Researcher: The target is a Clostridium fluoroacetyl-CoA-specific thioesterase-like domain-containing protein: MDFNALFKIGETLVNEYIVKSEDTADFIGNKGVTTLSTPSMIRFIEDTANHIVVDNMPQNYRSVGTKINVEHINPTSINTKVTVKATLVAIEGRKLSYTVEAFNEKCKIGFGIYEQHIINLGNFLSKD

The starting binder is a nanobody: DVQLVESGGGLVQPGGSLRLSCAASGDTISKYPMGWYRQAPGKQRELVATINKKVRSAYADSVKGRFTISRDNAKNTVYLQMNSLRPEDTAVYYCNANKRSRSGRRYNYWGQGTLVTVSS

This is the structural model for those sequences.
Amino acid sequence: MDFNALFKIGETLVNEYIVKSEDTADFIGNKGVTTLSTPSMIRFIEDTANHIVVDNMPQNYRSVGTKINVEHINPTSINTKVTVKATLVAIEGRKLSYTVEAFNEKCKIGFGIYEQHIINLGNFLSKD
Amino acid sequence: DVQLVESGGGLVQPGGSLRLSCAASGDTISKYPMGWYRQAPGKQRELVATINKKVRSAYADSVKGRFTISRDNAKNTVYLQMNSLRPEDTAVYYCNANKRSRSGRRYNYWGQGTLVTVSS
Repeated sequence: MDFNALFKIGETLVNEYIVKSEDTADFIGNKGVTTLSTPSMIRFIEDTANHIVVDNMPQNYRSVGTKINVEHINPTSINTKVTVKATLVAIEGRKLSYTVEAFNEKCKIGFGIYEQHIINLGNFLSKD
Repeated sequence: DVQLVESGGGLVQPGGSLRLSCAASGDTISKYPMGWYRQAPGKQRELVATINKKVRSAYADSVKGRFTISRDNAKNTVYLQMNSLRPEDTAVYYCNANKRSRSGRRYNYWGQGTLVTVSS
């Protein structure tokens, strides 16, 4: 199966998230730091990029993140909207590479590179 | 609640052609990846062709260049044009819709299948 035919270089996906209390650094142990944690910003980035595979692939395929290299450059308060953009920039067999950006309502809060591999879960055909 | 009904199977000689249709009801399929699978006796069901919501298609190596998947969103129908048929293409062919909910849960809908026999 030639996965390159299902994707277009330059395709951009955009998702929006609202920062919740469980998304803050305070929730994960940095007491008093009530802004979006870096791990949660990374989770938003991976979730956004994963939609290219989830929305375009047949049933037995999933994606697995293999590289994340991002900078978290501005804080975001709880209950603020975060917009994530993932742009597909390379396809190398089963490897998909993205540039990623994240914004709050005022400014860019993060950017970098994300890579994932497409995997097949086997014969998961008749049980759903 | 997508319902899928395949048609167009039959007996054909090697080198012949058939066009399979998959009529969908209960939901609009334009938003979903659609696929054709086949299962020969004693073998596992295998992906033959898929088409995504942006009308981009991919094929198994064994059928590439001979089979063409397409969709007609106005008729809520997916097709498989099968050319240069070989005895190895003999199988029951199944249509699949792979719906994703907002939560990310996947639902698979299958038709009943249509038999394609390629024989002299």

How does it sit, numbering each chain sequentially?

Modeller: All structures and outcomes here are computed, not measured. In CDR2, N52 hydrogen-bonds to target N56 and the target L6 backbone, while R56 forms a salt bridge with target E11. CDR1's P33 rests on target M57, and CDR3's N98 and N108 meet target Q59.

Researcher: What happens with N to D at position 52, R to I at 56, N to T at 98 and N to L at 108?

Modeller: This variant ranks far lower than the start. All four original side chains touch the target, but the variant cannot be placed reliably, so its contacts are unknown.

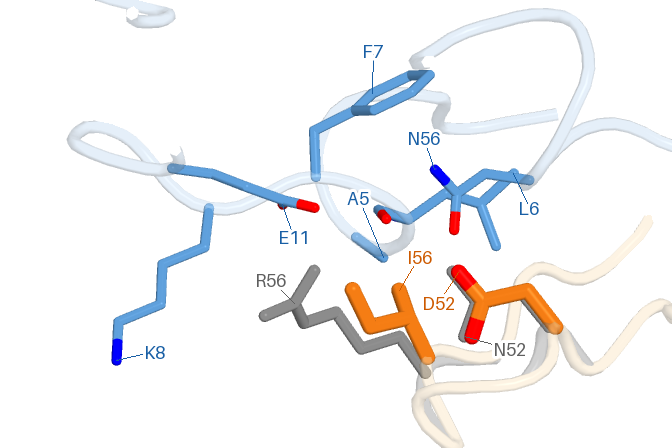
Mutations to D52 and I56, overlaid on the starting pose near target L6, E11 and N56 (old side chains gray, new orange, target blue). These views use one predicted model apiece and draw its polar contacts as dashes; the discussion ignores those that don't recur across predictions.

Researcher: And P to I at position 33, with R to H at 100?

Modeller: The pair is predicted to stabilize the complex, making this the current lead. I33 keeps target M57 and adds target D55 and N56, perhaps because the branched chain covers more surface. In CDR3, H100 rests on target V54, as arginine does.

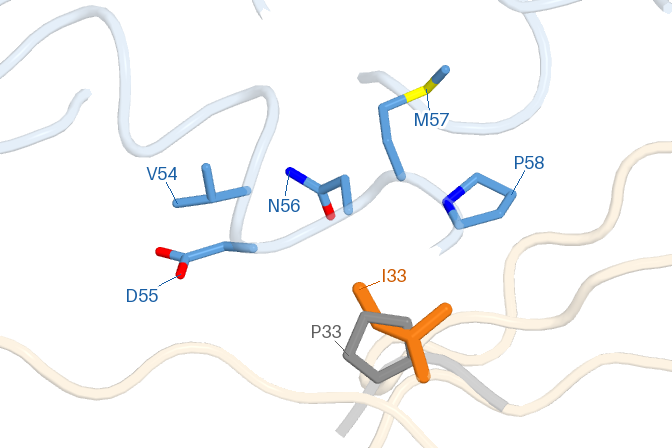
P to I at position 33, near target D55, N56 and M57.

Researcher: What about S to A at position 57, H to F at 100, G to F at 104 and R to L at 106?

Modeller: This variant is predicted to bind more tightly and becomes the current lead. Where glycine makes no lasting contact, F104 lies against the target's helical D47, N50, H51 and V54. L106 removes a positive charge beside target R62, which F100 now touches. Added packing and reduced repulsion may both help, while A57 stays peripheral.

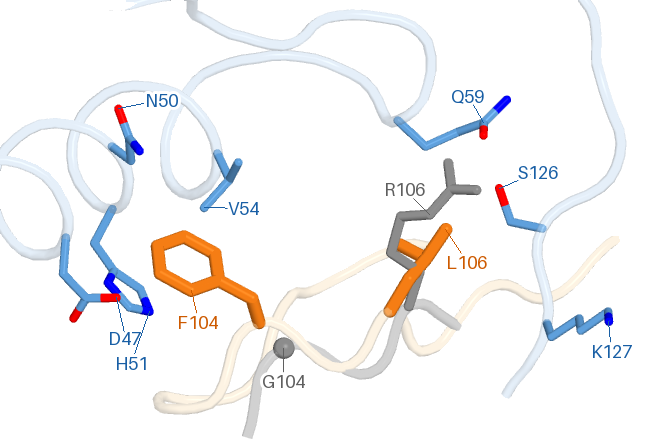
Mutations to F104 and L106, near target H51, V54 and Q59.

Researcher: Next, K to R at position 53, V to G at 55, F to Y at 100 and R to L at 105?

Modeller: It ranks higher, and all four mutations carry into the current lead. Y100 keeps the ring's packing and adds a hydrogen bond to the target N60 backbone, a plausible gain since the other three positions lack steady contacts. Binder Y37 and N96 also gain bonds to target Q59.

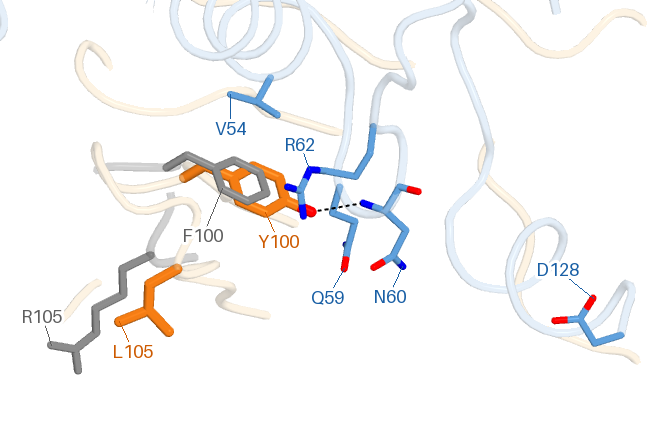
Mutations to Y100 and L105, near target V54, N60 and R62.

Researcher: How about R to G at position 56, N to H at 98, S to D at 101 and F to Y at 104?

Modeller: That ranks lower than the current lead. Glycine gives up R56's bridge to target E11 and its bond to the target L6 backbone. New hydrogen bonds from H98 and Y104 apparently don't compensate, and D101 only grazes target H51.

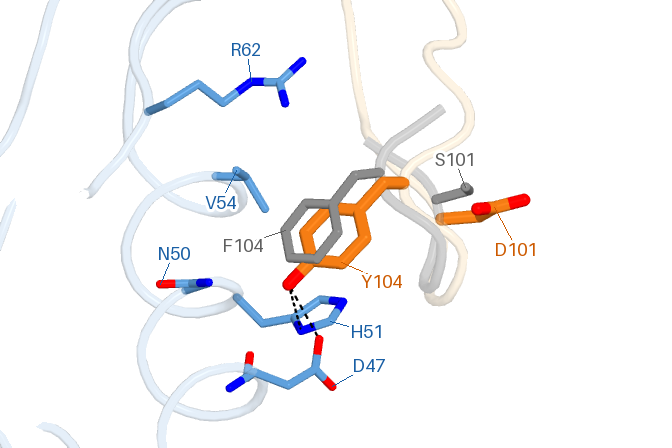
Mutations to D101 and Y104, near target D47 and H51.

Researcher: And I to L at position 33, T to I at 50, N to S at 52 and Y to M at 100?

Modeller: The variant is predicted to bind much more weakly. Serine, probably too short, loses N52's hydrogen bonds, and methionine loses Y100's contacts with target N60 and R62. L33 lets go of target D55, though I50 adds target M1.

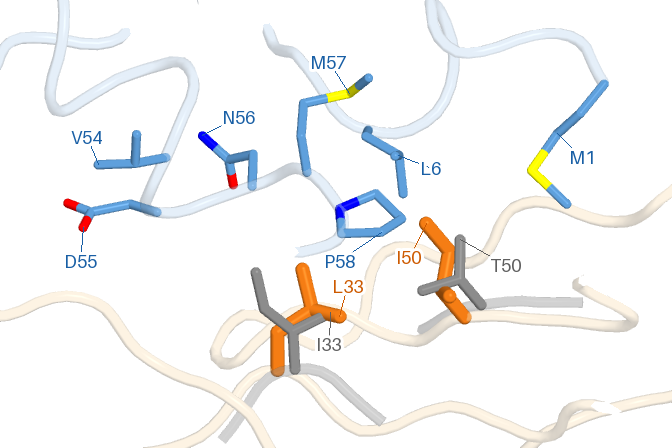
Mutations to L33 and I50, near target M1, L6 and M57.

Researcher: What of I to L at position 33 with R to W at 56?

Modeller: Together they are predicted to destabilize the complex greatly. L33 keeps isoleucine's neighbours, so suspicion falls on tryptophan, which lies along target L6, F7 and K8 without arginine's polar bonds. Several bonds to target Q59 also disappear.

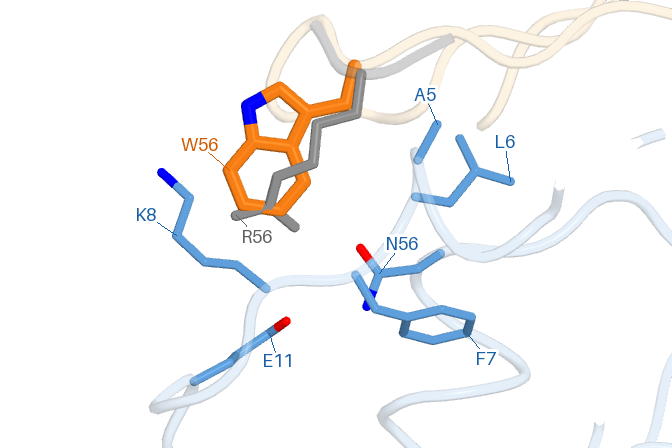
R to W at position 56, near target L6, K8 and E11.

Researcher: Then N to H at position 52 and F to Y at 104?

Modeller: This ranks far lower. H52 trades the backbone bond at target L6 for one at target D55, and nearby R56 loses its salt bridge. That disturbance may outweigh Y104's new bonds to target D47 and H51.

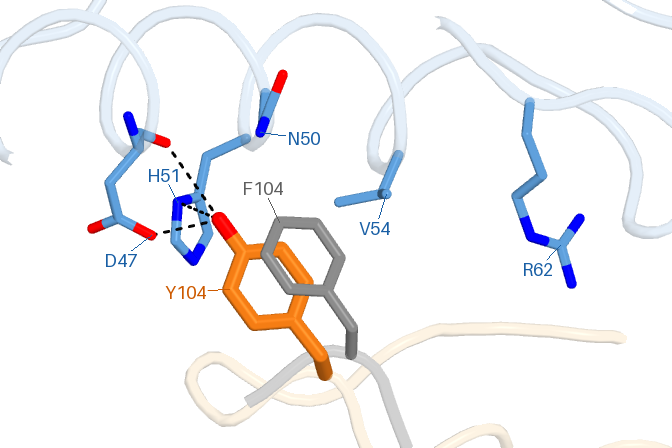
F to Y at position 104, near target D47 and H51.

Researcher: Consider I to T at position 33, R to L at 56, Y to S at 59 and L to K at 106.

Modeller: Weaker binding is predicted. T33 exchanges packing for a bond to the target D55 backbone, and uncharged L56 cannot pair with target E11. K106 bonds to target Q59 and N60, but other bonds to target Q59 vanish.

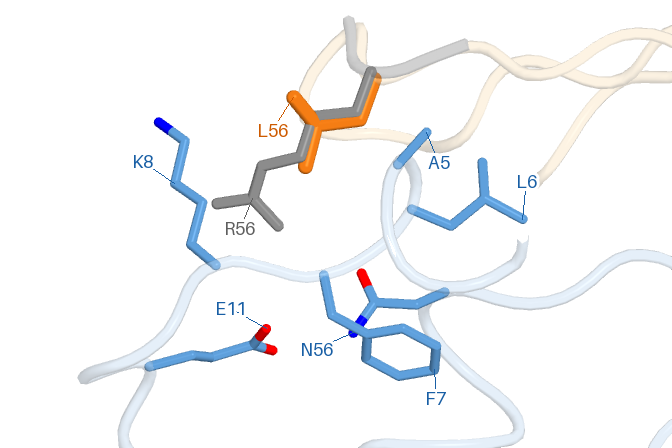
R to L at position 56, near target L6, F7 and E11.

Researcher: And I to T at position 33, R to S at 102, F to R at 104 and N to L at 108?

Modeller: The variant ranks far below the current lead. R104 gains a salt bridge to target D47 but abandons the ring's packing. S102 loses target N15 and E16, T33 makes only glancing contact, and L108 drops the bond to target Q59.

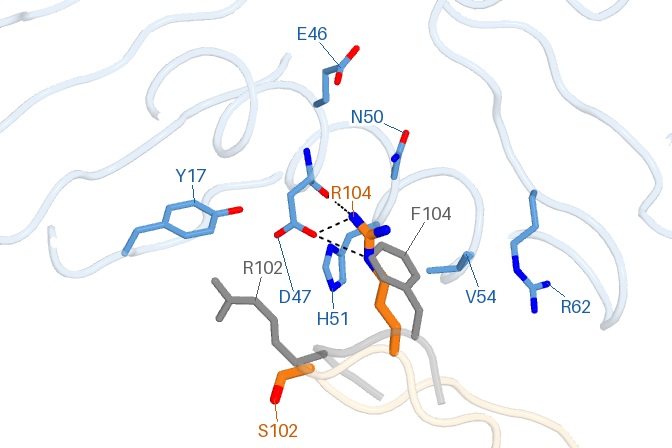
Mutations to S102 and R104, near target D47 and H51.

Researcher: What follows from A to G at position 58, N to K at 98, F to Y at 104 and L to Y at 106?

Modeller: Much weaker binding is predicted. Lacking alanine's methyl, G58 scarcely reaches target M1 and L6. K98 shifts off target Q59, and Y104 largely leaves the helix while Y106 meets target V54 and R62.

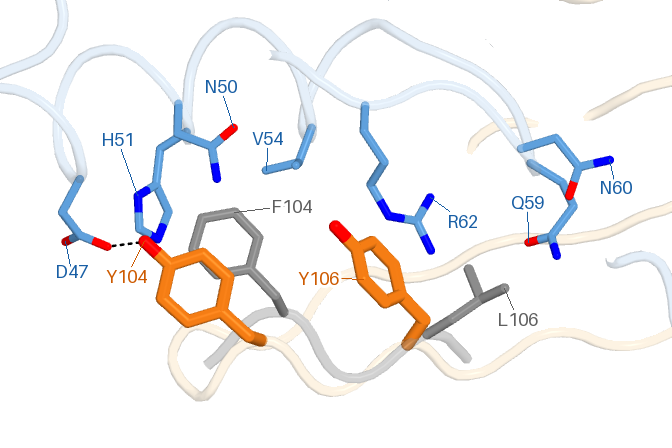
Mutations to Y104 and Y106, near target N50, V54 and R62.

Researcher: How about A to V at position 58, Y to K at 100, L to S at 106 and N to L at 108?

Modeller: These are predicted to destabilize the complex sharply. K100 puts positive charge beside target R62, probably repelling it. Target Q59 loses L106's packing and N108's hydrogen bond, while V58 keeps alanine's partners.

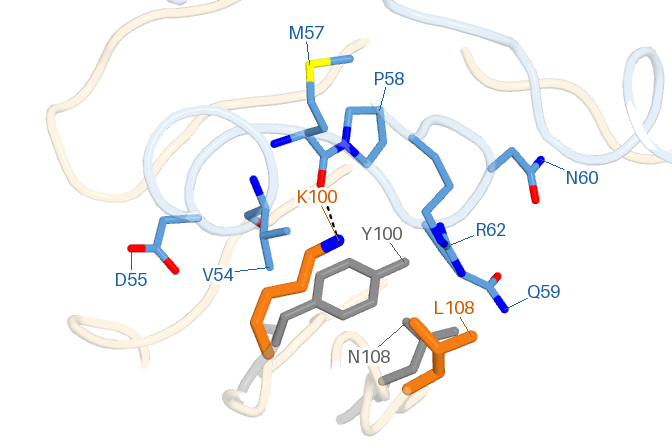
Mutations to K100 and L108, near target Q59 and R62.

Researcher: And A to T at position 57, N to T at 96, N to Y at 98 and R to K at 102?

Modeller: It ranks much lower. T96 still bonds to target Q59, but bulky Y98 swaps that residue's backbone for a bond to target R62. K102 loses arginine's hold on target N15, E16 and H51, suggesting charge alone is insufficient.

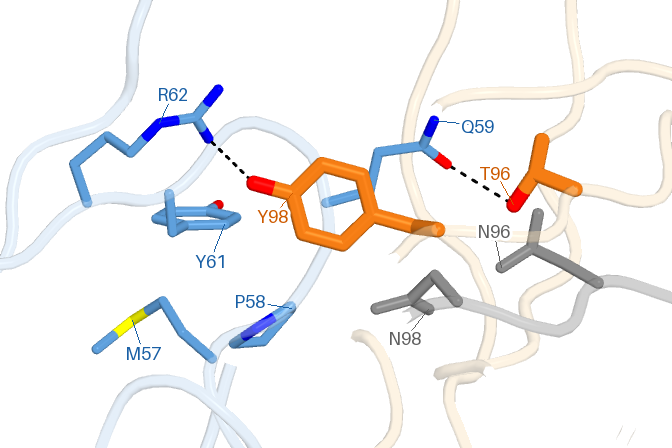
Mutations to T96 and Y98, near target Q59 and R62.

Researcher: What about N to H at position 98 with F to Q at 104?

Modeller: This variant is predicted to bind more weakly. H98 retains the target Q59 backbone bond, whereas polar Q104 loses the helix packing, the likelier cost. Y100 also loses target N60 and R62.

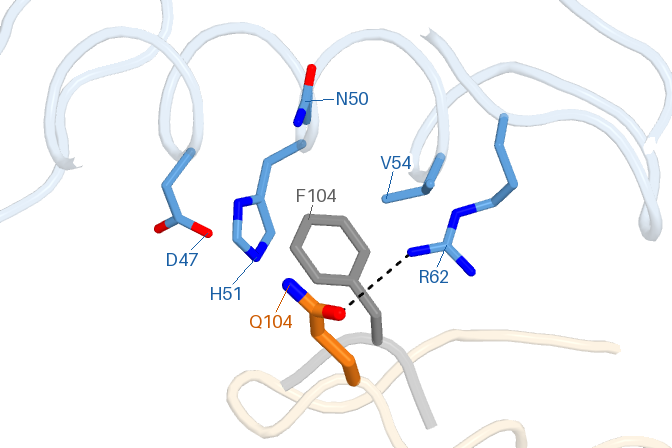
F to Q at position 104, near target N50, H51 and V54.

Researcher: Next, R to V at position 56, Y to E at 59, Y to F at 100 and L to F at 106?

Modeller: That combination ranks far lower. V56 retains only packing against target L6, and F100 lacks the hydroxyl for the target N60 backbone. F106 still touches target Q59, and E59 stays marginal.

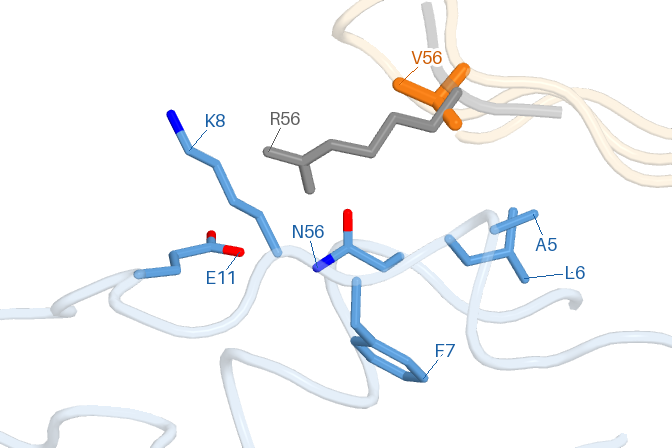
R to V at position 56, near target L6 and E11.

Researcher: And R to K at position 56, Y to F at 59, Y to R at 100 and N to Q at 108?

Modeller: The prediction is far weaker binding. Though positive, K56 misses target E11, perhaps lacking arginine's reach. R100 brings like charge near target R62, while Q108 preserves the bond to target Q59.

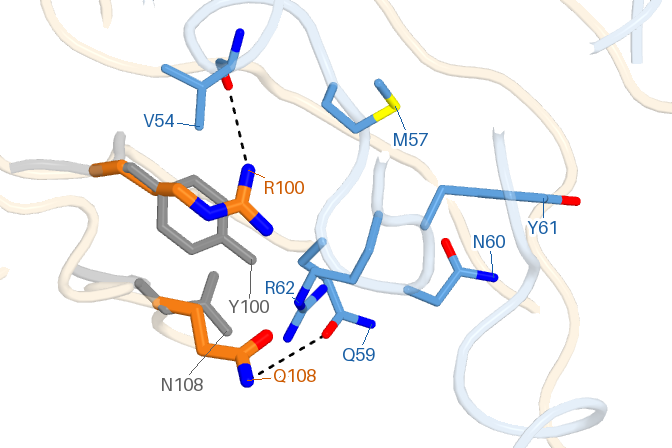
Mutations to R100 and Q108, near target Q59 and R62.

Researcher: What of R to Y at position 56, A to S at 57, Y to R at 100 and N to D at 108?

Modeller: They are predicted to destabilize the complex severely. Y56 touches target L6 without arginine's polar bonds, and R100 again faces target R62. D108 holds target Q59, but binder Y37 and N96 release it.

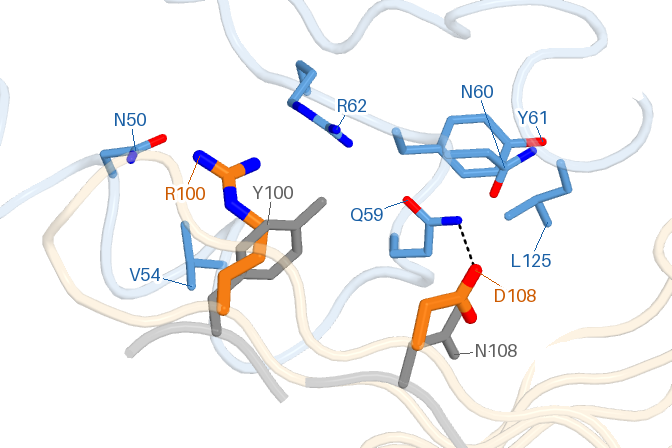
Mutations to R100 and D108, near target V54, Q59 and R62.

Researcher: Which design ranks highest overall?

Modeller: The fourth variant, which ranks far above the start and has a confidently predicted interface: DVQLVESGGGLVQPGGSLRLSCAASGDTISKYIMGWYRQAPGKQRELVATINRKGRAAYADSVKGRFTISRDNAKNTVYLQMNSLRPEDTAVYYCNANKYSRSFLLYNYWGQGTLVTVSS

It carries I33, R53, G55, A57, Y100, F104, L105 and L106.

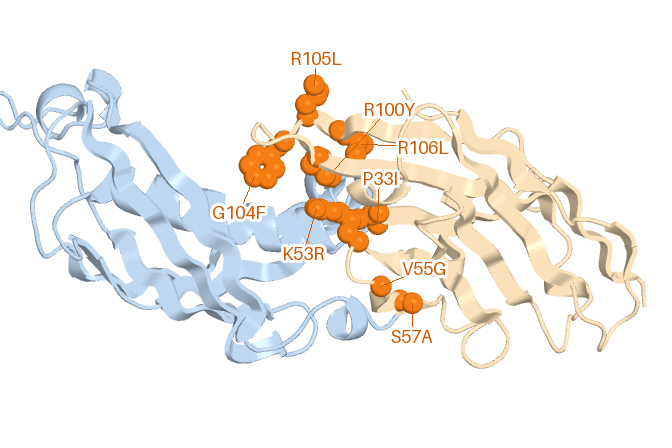
The final complex, with target pale blue, binder pale orange and changed side chains as orange spheres.

Researcher: So what does this target want?

Modeller: The predictions favor precise polar contacts alongside hydrophobic packing. In CDR2, that means asparagine at 52 for target L6 and N56, and arginine at 56 for target L6 and E11. Binder Y37, N96, N98 and N108 hydrogen-bond to target Q59, and R102 reaches the target E16 backbone. For packing, they favor isoleucine at 33, phenylalanine at 104 against the helix, and tyrosine at 100, whose hydroxyl adds a backbone bond.

They disfavor positive charge near target R62, polar replacements for F104, and replacing binder N52, R56 or N98. Because every variant combines mutations, each single-position preference remains an inference.